Side-chain edits in a nanobody modelled against a RelE/ParE family toxin

The starting design was a 116-residue nanobody (VHH), modelled on a type II toxin-antitoxin system RelE/ParE family toxin from an unclassified Methanothrix. The target sequence may represent one domain of that protein. All structures and binding changes described here were computed, and none was measured.

Target: MVLSRGASKALDKLETRTAKKTMGAMQEIQRDLLRQRPVVDILKIRGREEPPAYRLKLGGVRIEYLIFEDENTIYVERIFKRKGDSDYR

Starting design: QVQLQESGGGLVQAGGSLRLSCAASGNIFNIIAMGWYRQAPGKEREFVAGIFDEVAKYADSVKGRFTISRDNAKNTVYLQMNSLKPEDTAVYYCAAFDLSGAKKYWGQGTQVTVSS

Predicted structure:
Amino acid sequence: MVLSRGASKALDKLETRTAKKTMGAMQEIQRDLLRQRPVVDILKIRGREEPPAYRLKLGGVRIEYLIFEDENTIYVERIFKRKGDSDYR
Amino acid sequence: QVQLQESGGGLVQAGGSLRLSCAASGNIFNIIAMGWYRQAPGKEREFVAGIFDEVAKYADSVKGRFTISRDNAKNTVYLQMNSLKPEDTAVYYCAAFDLSGAKKYWGQGTQVTVSS
């Protein structure tokens, strides 16, 4: 797994517990390569096919990543918080 | 558009070394990965080595013998190939991935032949 510089800096700014959950989720995705994951938390980004790109929602955090399958590499492009995140949903 | 120019291939004896170069030109500002692939006659193209931003990745068959590096000022990636074996004989292709277009670009290939 490789993080872009922007993603690495964003991860460093997250609260420690949230950063650990984020990294744990990405490591799990790398092991499964998207196998058998619930669809509700992961969206494939349309028009991004070679390599495929995805967005993971993890609480208020969004992770956009690319899967380089032949290179056995996940590239984390962006990590960011959604504005207006709320528990009232 | 991105153009890739490969050089450095040739004939070398087993145990020898070669250094491949791949220079990228054109609209290169969103290239996030560059790497080397190879295809031997009758085989599928396989990954050899790549550099994702500044992180190098290697196929198991070349770890410890090959080193990928990047010169950002020249937009060039290098593959230093040491301890070459006849099984390394292949056409070596440079590839680059452009994030903005979600598109992979390929070089023309350079022949590497390792004799016994």

Residues are numbered sequentially along each chain, without an antibody numbering scheme. The binder lay across target strands bearing Leu66, Phe68, Thr73, Tyr75 and Glu77. Its Ile32 (CDR1), Phe52 (CDR2) and Phe97 (CDR3) converged on target Phe68, while framework residues Tyr37 and Phe47 met target Glu71 in a neighbouring helical segment. CDR2 also reached the target's N-terminal Val2 and Arg5, and CDR3 reached Arg48 and Pro51 in a target loop. Each variant was made from, and compared with, the best design so far, called the parent.

Variant 1. Glu54Asp, Leu99Phe, Gly101Thr and Lys104Arg together produced essentially unaltered predicted binding. In CDR2, the shorter Asp54 lost the salt bridge to target Arg5. In CDR3, Phe99 kept the backbone hydrogen bond to target Arg48 and the packing on Glu77, and also reached Leu66. Arg104 preserved the salt bridge to target Glu71, and position 101 made no stable contact before or after. The gain and loss may have cancelled, or both may have been minor. The starting design remained the parent.

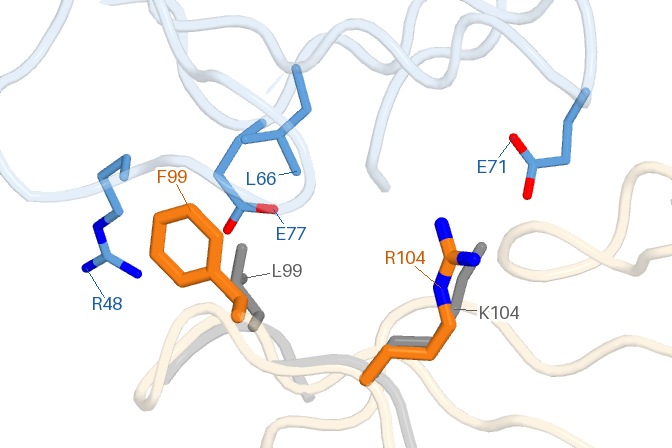
Leu99Phe and Lys104Arg near target Arg48, Leu66, Glu71 and Glu77, with old side chains in gray, new ones in orange and target residues in blue. Throughout, dashed lines are the polar contacts of just the one model drawn; the text follows the consensus of the predictions, so the two can differ.

Variant 2. With Phe52Arg and Leu99Trp, predicted binding moved sharply downward. The variant could not be placed reliably, so its contacts are unknown. Binder Phe52 had rested on target Val2, Phe68, Glu71 and Thr73, a largely nonpolar setting in which a charge could be costly. The bulk of Trp99 beside target Glu77 may also have contributed. Neither edit was kept.

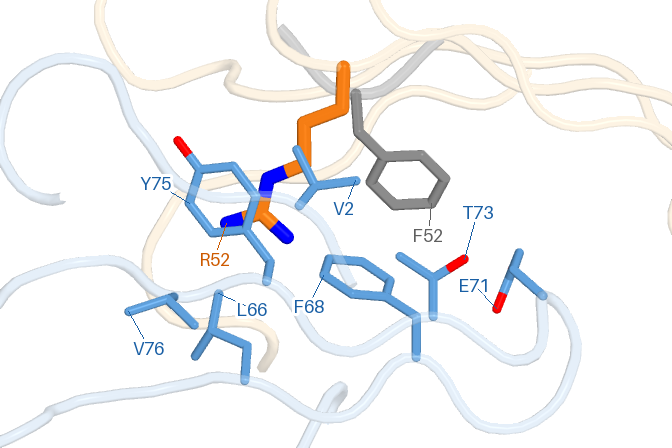
Phe52Arg near target Val2, Phe68, Glu71 and Thr73, with the variant laid onto the parent's pose.

Variant 3. Ile32Asn was expected to weaken binding. Binder Ile32 had lain against the rings of target Phe68 and Tyr75, and the variant had no dependable pose. Asparagine is similar in size but polar, which suggests that these rings favor a hydrocarbon partner. Ile32 was retained.

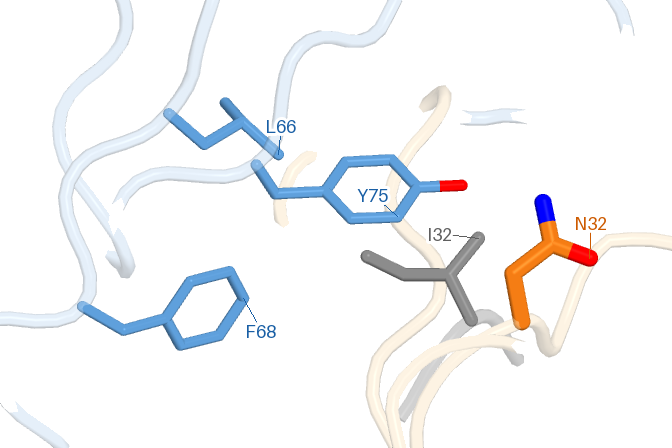
Ile32Asn beside target Leu66, Phe68 and Tyr75.

Variant 4. For Ile32Thr, Phe52Tyr, Phe97Glu and Leu99Ser, modelled binding worsened greatly. No trustworthy pose emerged. Every edit added polarity at a packing position, and Glu97 put an acid where phenylalanine had covered target Pro51, Leu66 and Phe68. Loss of nonpolar contact is a plausible cause, though no single edit can be blamed. The parent was unchanged.

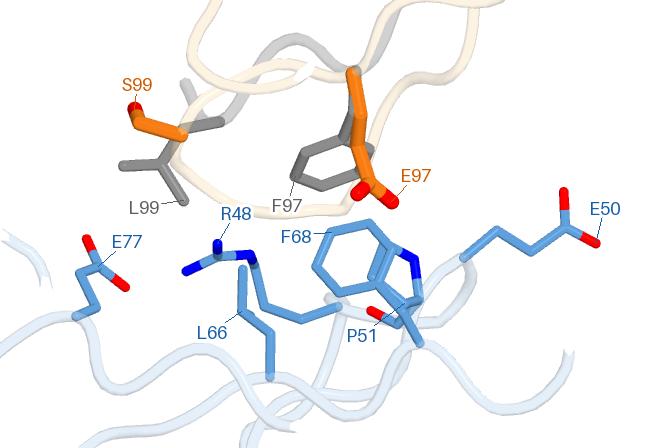
Phe97Glu and Leu99Ser near target Arg48, Pro51, Leu66, Phe68 and Glu77, superimposed on the parent's pose.

Variant 5. Predicted binding by the Ile32Thr, Asp53His, Lys57Arg and Ala102Gly variant trailed far behind that of the parent. In the parent, binder Asp53 hydrogen-bonded to target Tyr75, Lys57 leaned on Thr73 and Ala102 touched Arg48. The variant's placement was too uncertain to show what replaced these contacts. A polar residue at binder position 32 was again a suspect, but its effect was not separable. All four edits were dropped.

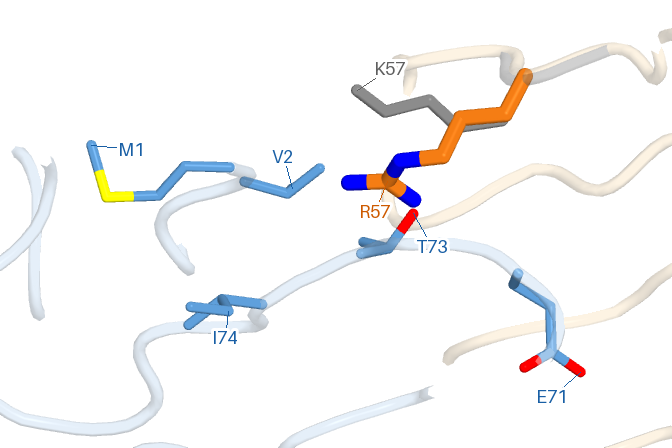
Lys57Arg near target Val2, Glu71 and Thr73, with the variant laid onto the parent's pose.

Variant 6. Phe52Ile produced tighter predicted binding. Ile52 kept contact with target Val2, Phe68 and Glu71 but gave up Thr73. Binder Ala33 now touched target Phe68, and binder Tyr37 moved its hydrogen bond and packing from target Glu71 to Asp70. A smaller, still hydrophobic side chain apparently let the binder settle into a better position. This variant became the parent.

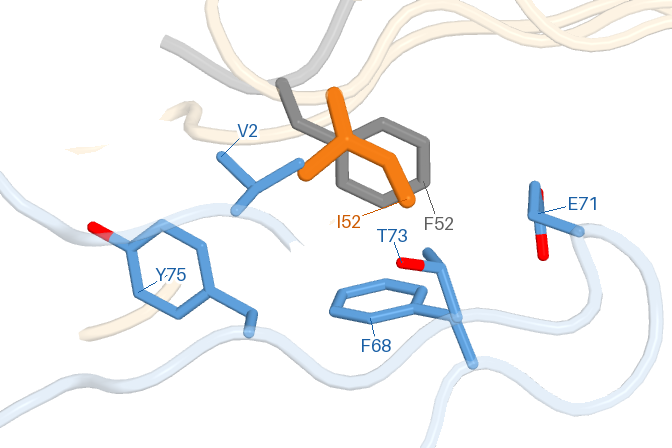
Phe52Ile among target Val2, Phe68, Glu71, Thr73 and Tyr75.

Variant 7. Under Ala33Val and Ile52Asn, computed binding fell steeply. Both binder positions had touched target Phe68, and the variant found no reliable pose. Asn52 probably suited this nonpolar patch poorly. A separate cost from the branched Val33 could not be excluded, and neither edit was carried forward.

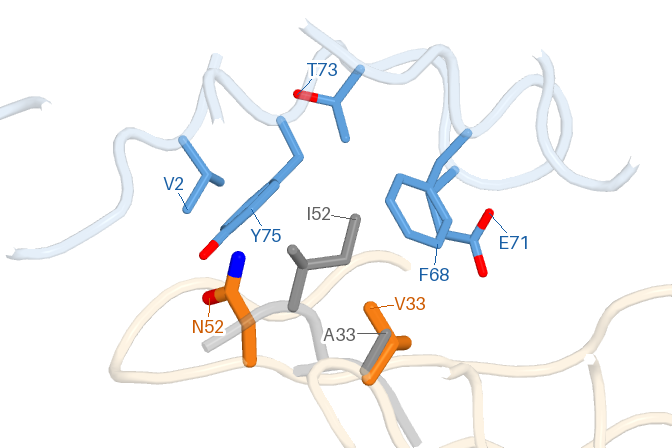
Ile52Asn and Ala33Val near target Val2, Phe68 and Glu71, overlaid on the parent's pose.

Variant 8. Phe29Ser, Ile52Phe, Leu99Phe and Lys104Arg were expected to weaken binding. Position 29 made no lasting contact in either form. Phe52 regained target Thr73, Phe99 restored a backbone hydrogen bond to Arg48, and Arg104 formed a salt bridge with Glu71 where lysine had only grazed Asp70. Binder Asp53 also recovered its hydrogen bond to target Tyr75. However, binder Ala33 left target Phe68, and Tyr37 returned from Asp70 to Glu71. The added polar bonds apparently did not make up for a return to the starting arrangement, and the parent stood.

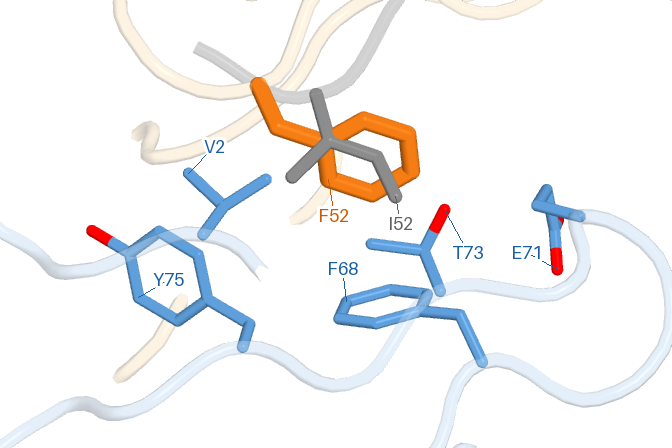
Ile52Phe among target Val2, Phe68, Glu71, Thr73 and Tyr75.

Variant 9. For Asn30Gly and Ala102Arg, modelled binding improved. Position 30 in CDR1 had no persistent contact before or after. Arg102 kept alanine's contact with target Arg48 and extended to form a salt bridge with Glu77, while binder Ile52 picked up target Thr73. The salt bridge may have outweighed the repulsion between the two nearby arginines, although an indirect effect of Gly30 remains possible. Both edits entered the parent.

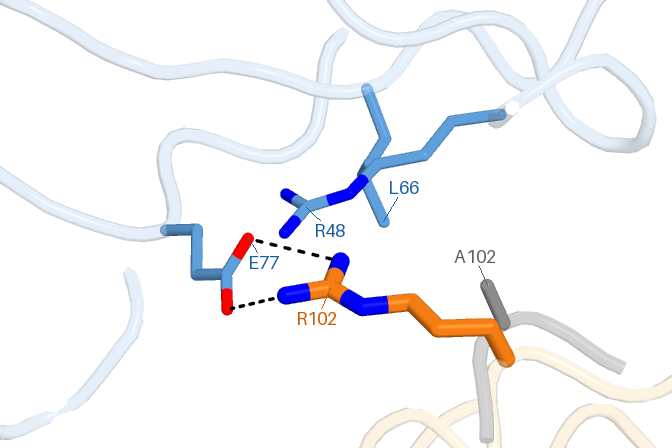
Ala102Arg beside target Arg48, Leu66 and Glu77.

Variant 10. Predicted binding by the Phe97Leu variant fell far short of the parent's. Leu97 still touched target Pro51 and Phe68 but no longer reached Leu66. The salt bridge from binder Arg102 to target Glu77 also disappeared. Binder Leu99 took up target Leu66, and Lys57 replaced Ile52 on target Thr73, without evident compensation. Hydrophobicity alone thus seemed insufficient, and the broad ring may both cover this surface and position CDR3. Phe97 was retained.

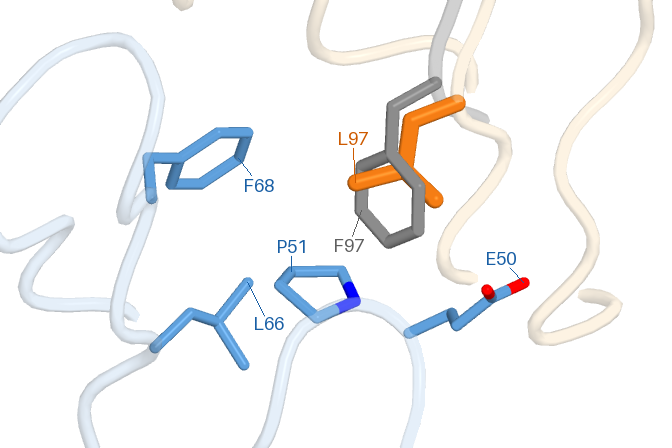
Phe97Leu near target Glu50, Pro51, Leu66 and Phe68.

Variant 11. Gly50Ser and Leu99Thr produced weaker predicted binding. In CDR2, Ser50 packed against and hydrogen-bonded to target Glu71, which glycine had scarcely reached. Thr99 lost most of leucine's contact with target Glu77, and target Thr73 again passed from binder Ile52 to Lys57. Either the reduced packing or crowding by the new serine could explain the decline. The parent was kept.

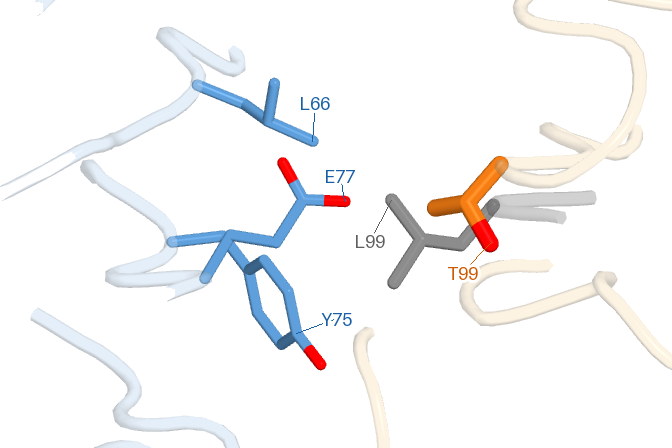
Leu99Thr near target Leu66, Tyr75 and Glu77.

Variant 12. With Asp53Thr, Lys57Ile, Leu99Met and Arg102Tyr, predicted binding dropped heavily. In the parent, these binder positions touched target Val2, Glu71, Glu77 and Arg48, respectively, and Arg102 also paired with Glu77. The variant gave no credible pose. Removing two positive charges next to target glutamates may have mattered, but neither removal was tested alone. None of the edits was adopted.

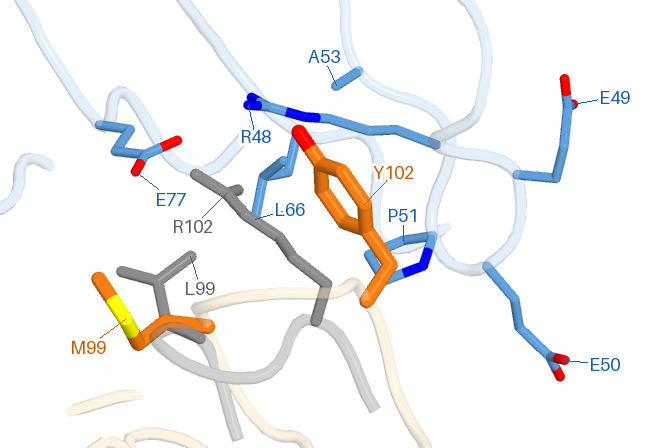
Arg102Tyr and Leu99Met near target Arg48, Leu66 and Glu77, superimposed on the parent's pose.

Variant 13. Ala33Tyr, Asp53Leu, Asp98Ser and Leu99Val were expected to improve binding. Tyr33 kept contact with target Phe68 and added packing and a hydrogen bond with Glu71. Leu53 spanned target Val2 and Tyr75, where aspartate had touched only Val2. Val99 stayed on target Glu77, and position 98 remained without a stable contact. Binder Phe97 gained target Glu50, while Tyr37 lost its packing on Asp70 but kept the hydrogen bond. Fuller coverage by Tyr33 and Leu53 is a likely explanation, though no edit was isolated. This variant became the parent.

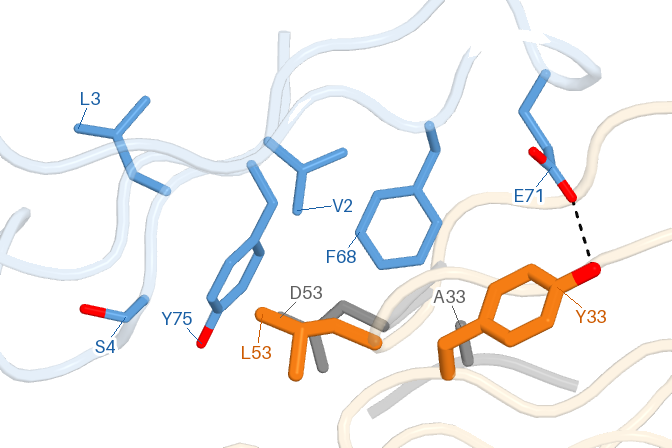
Asp53Leu and Ala33Tyr near target Val2, Phe68, Glu71 and Tyr75.

Variant 14. For Ile32Tyr, modelled binding worsened greatly. Tyr32 kept target Phe68 and Tyr75 and added Leu66. However, binder Ile52 lost target Glu71 and Thr73, Lys57 took up Thr73, and Tyr37 switched its hydrogen bond from Asp70 to Glu71. The larger ring appeared to displace the rest of the interface. Together with Ile32Asn, this suggested that the position needs a compact, nonpolar side chain. Ile32 stayed.

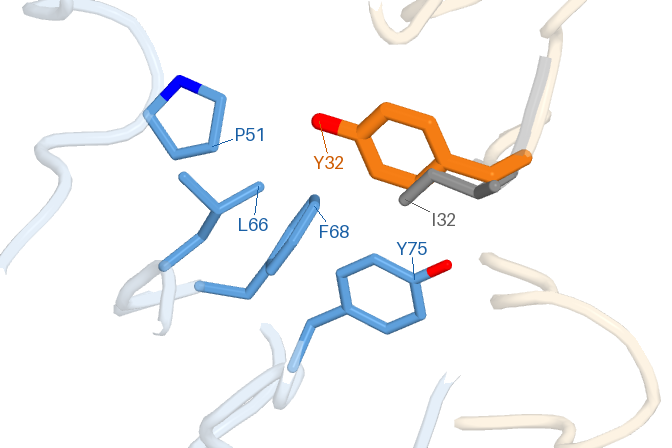
Ile32Tyr beside target Pro51, Leu66, Phe68 and Tyr75.

Variant 15. Predicted binding by the Tyr33Phe, Lys57Gly, Phe97Val and Arg102Lys variant lagged far behind the parent's. Its pose was unresolved. The edits removed the hydroxyl and the lysine side chain that had met target Glu71, shrank the residue covering Glu50, Pro51 and Leu66, and shortened the partner of Glu77. Given the result with Phe97Leu, Val97 was a likely contributor, though perhaps not the only one. The parent was unchanged.

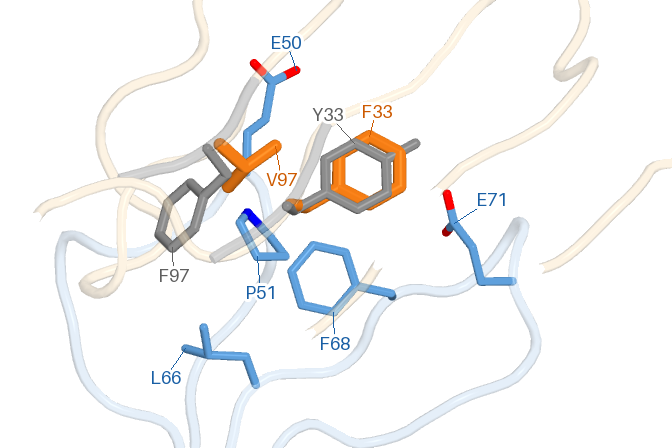
Phe97Val and Tyr33Phe near target Glu50, Pro51, Leu66, Phe68 and Glu71, overlaid on the parent's pose.

Variant 16. Tyr33Phe, Ile52Phe, Leu53Asp and Val99Leu produced weaker predicted binding. Phe33 still touched target Glu71 but lost the hydrogen bond and its contact with Phe68. Phe52 lacked isoleucine's contact with target Tyr75, Asp53 traded Val2 for a hydrogen bond to Tyr75, and Leu99 remained on Glu77. Binder Lys57 left target Glu71, and Phe97 left Glu50. Binder Tyr37 moved from target Asp70 to Glu71, with which Lys104 also formed a salt bridge. As in variant 8, phenylalanine at position 52 accompanied a return toward the starting arrangement, and the edits were not kept.

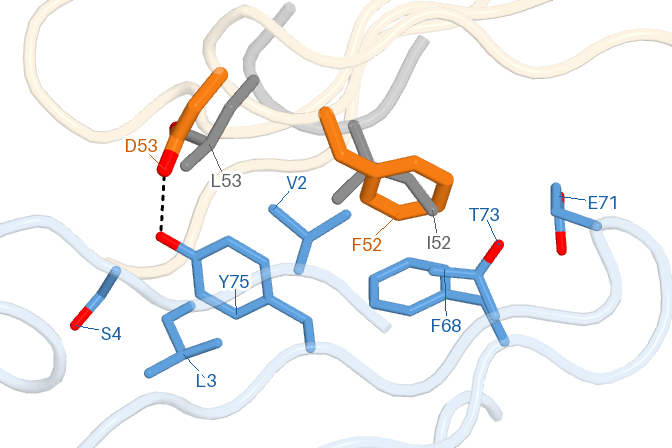
Ile52Phe and Leu53Asp near target Val2, Phe68, Glu71, Thr73 and Tyr75.

The best design overall was variant 13, which carried Asn30Gly, Ala33Tyr, Phe52Ile, Asp53Leu, Asp98Ser, Leu99Val and Ala102Arg. Its predicted binding was far better than that of the starting design, although its modelled interface was only moderately certain.

Final design: QVQLQESGGGLVQAGGSLRLSCAASGNIFGIIYMGWYRQAPGKEREFVAGIILEVAKYADSVKGRFTISRDNAKNTVYLQMNSLKPEDTAVYYCAAFSVSGRKKYWGQGTQVTVSS

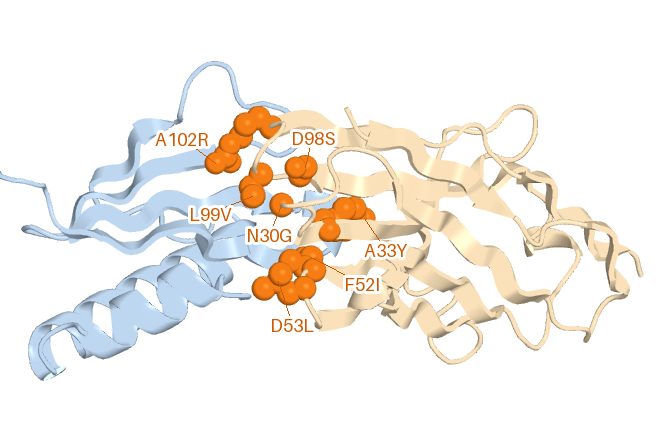
The final complex, with the target in pale blue, the binder in pale orange and side chains that differ from the start as orange spheres.

For this target, the predictions favor closely fitted nonpolar side chains over the surface formed by Val2, Pro51, Leu66, Phe68 and Tyr75. Single edits give the clearest evidence: binder position 32 favored isoleucine over asparagine or tyrosine, position 52 favored isoleucine over phenylalanine, and position 97 favored phenylalanine over leucine. Combined edits lend weaker support to binder Leu53 across target Val2 and Tyr75, and to a nonpolar residue such as valine at position 99 against Glu77. Polar partners appear useful at the acidic margins, with binder Tyr33 on target Glu71, Tyr37 on Asp70 and Arg102 on Glu77. The predictions argue against polar or charged residues at binder positions 32, 52 and 97, extra bulk at 32 or 52, and a smaller side chain at 97. They also discourage adding hydrogen bonds or salt bridges at the expense of the central packing.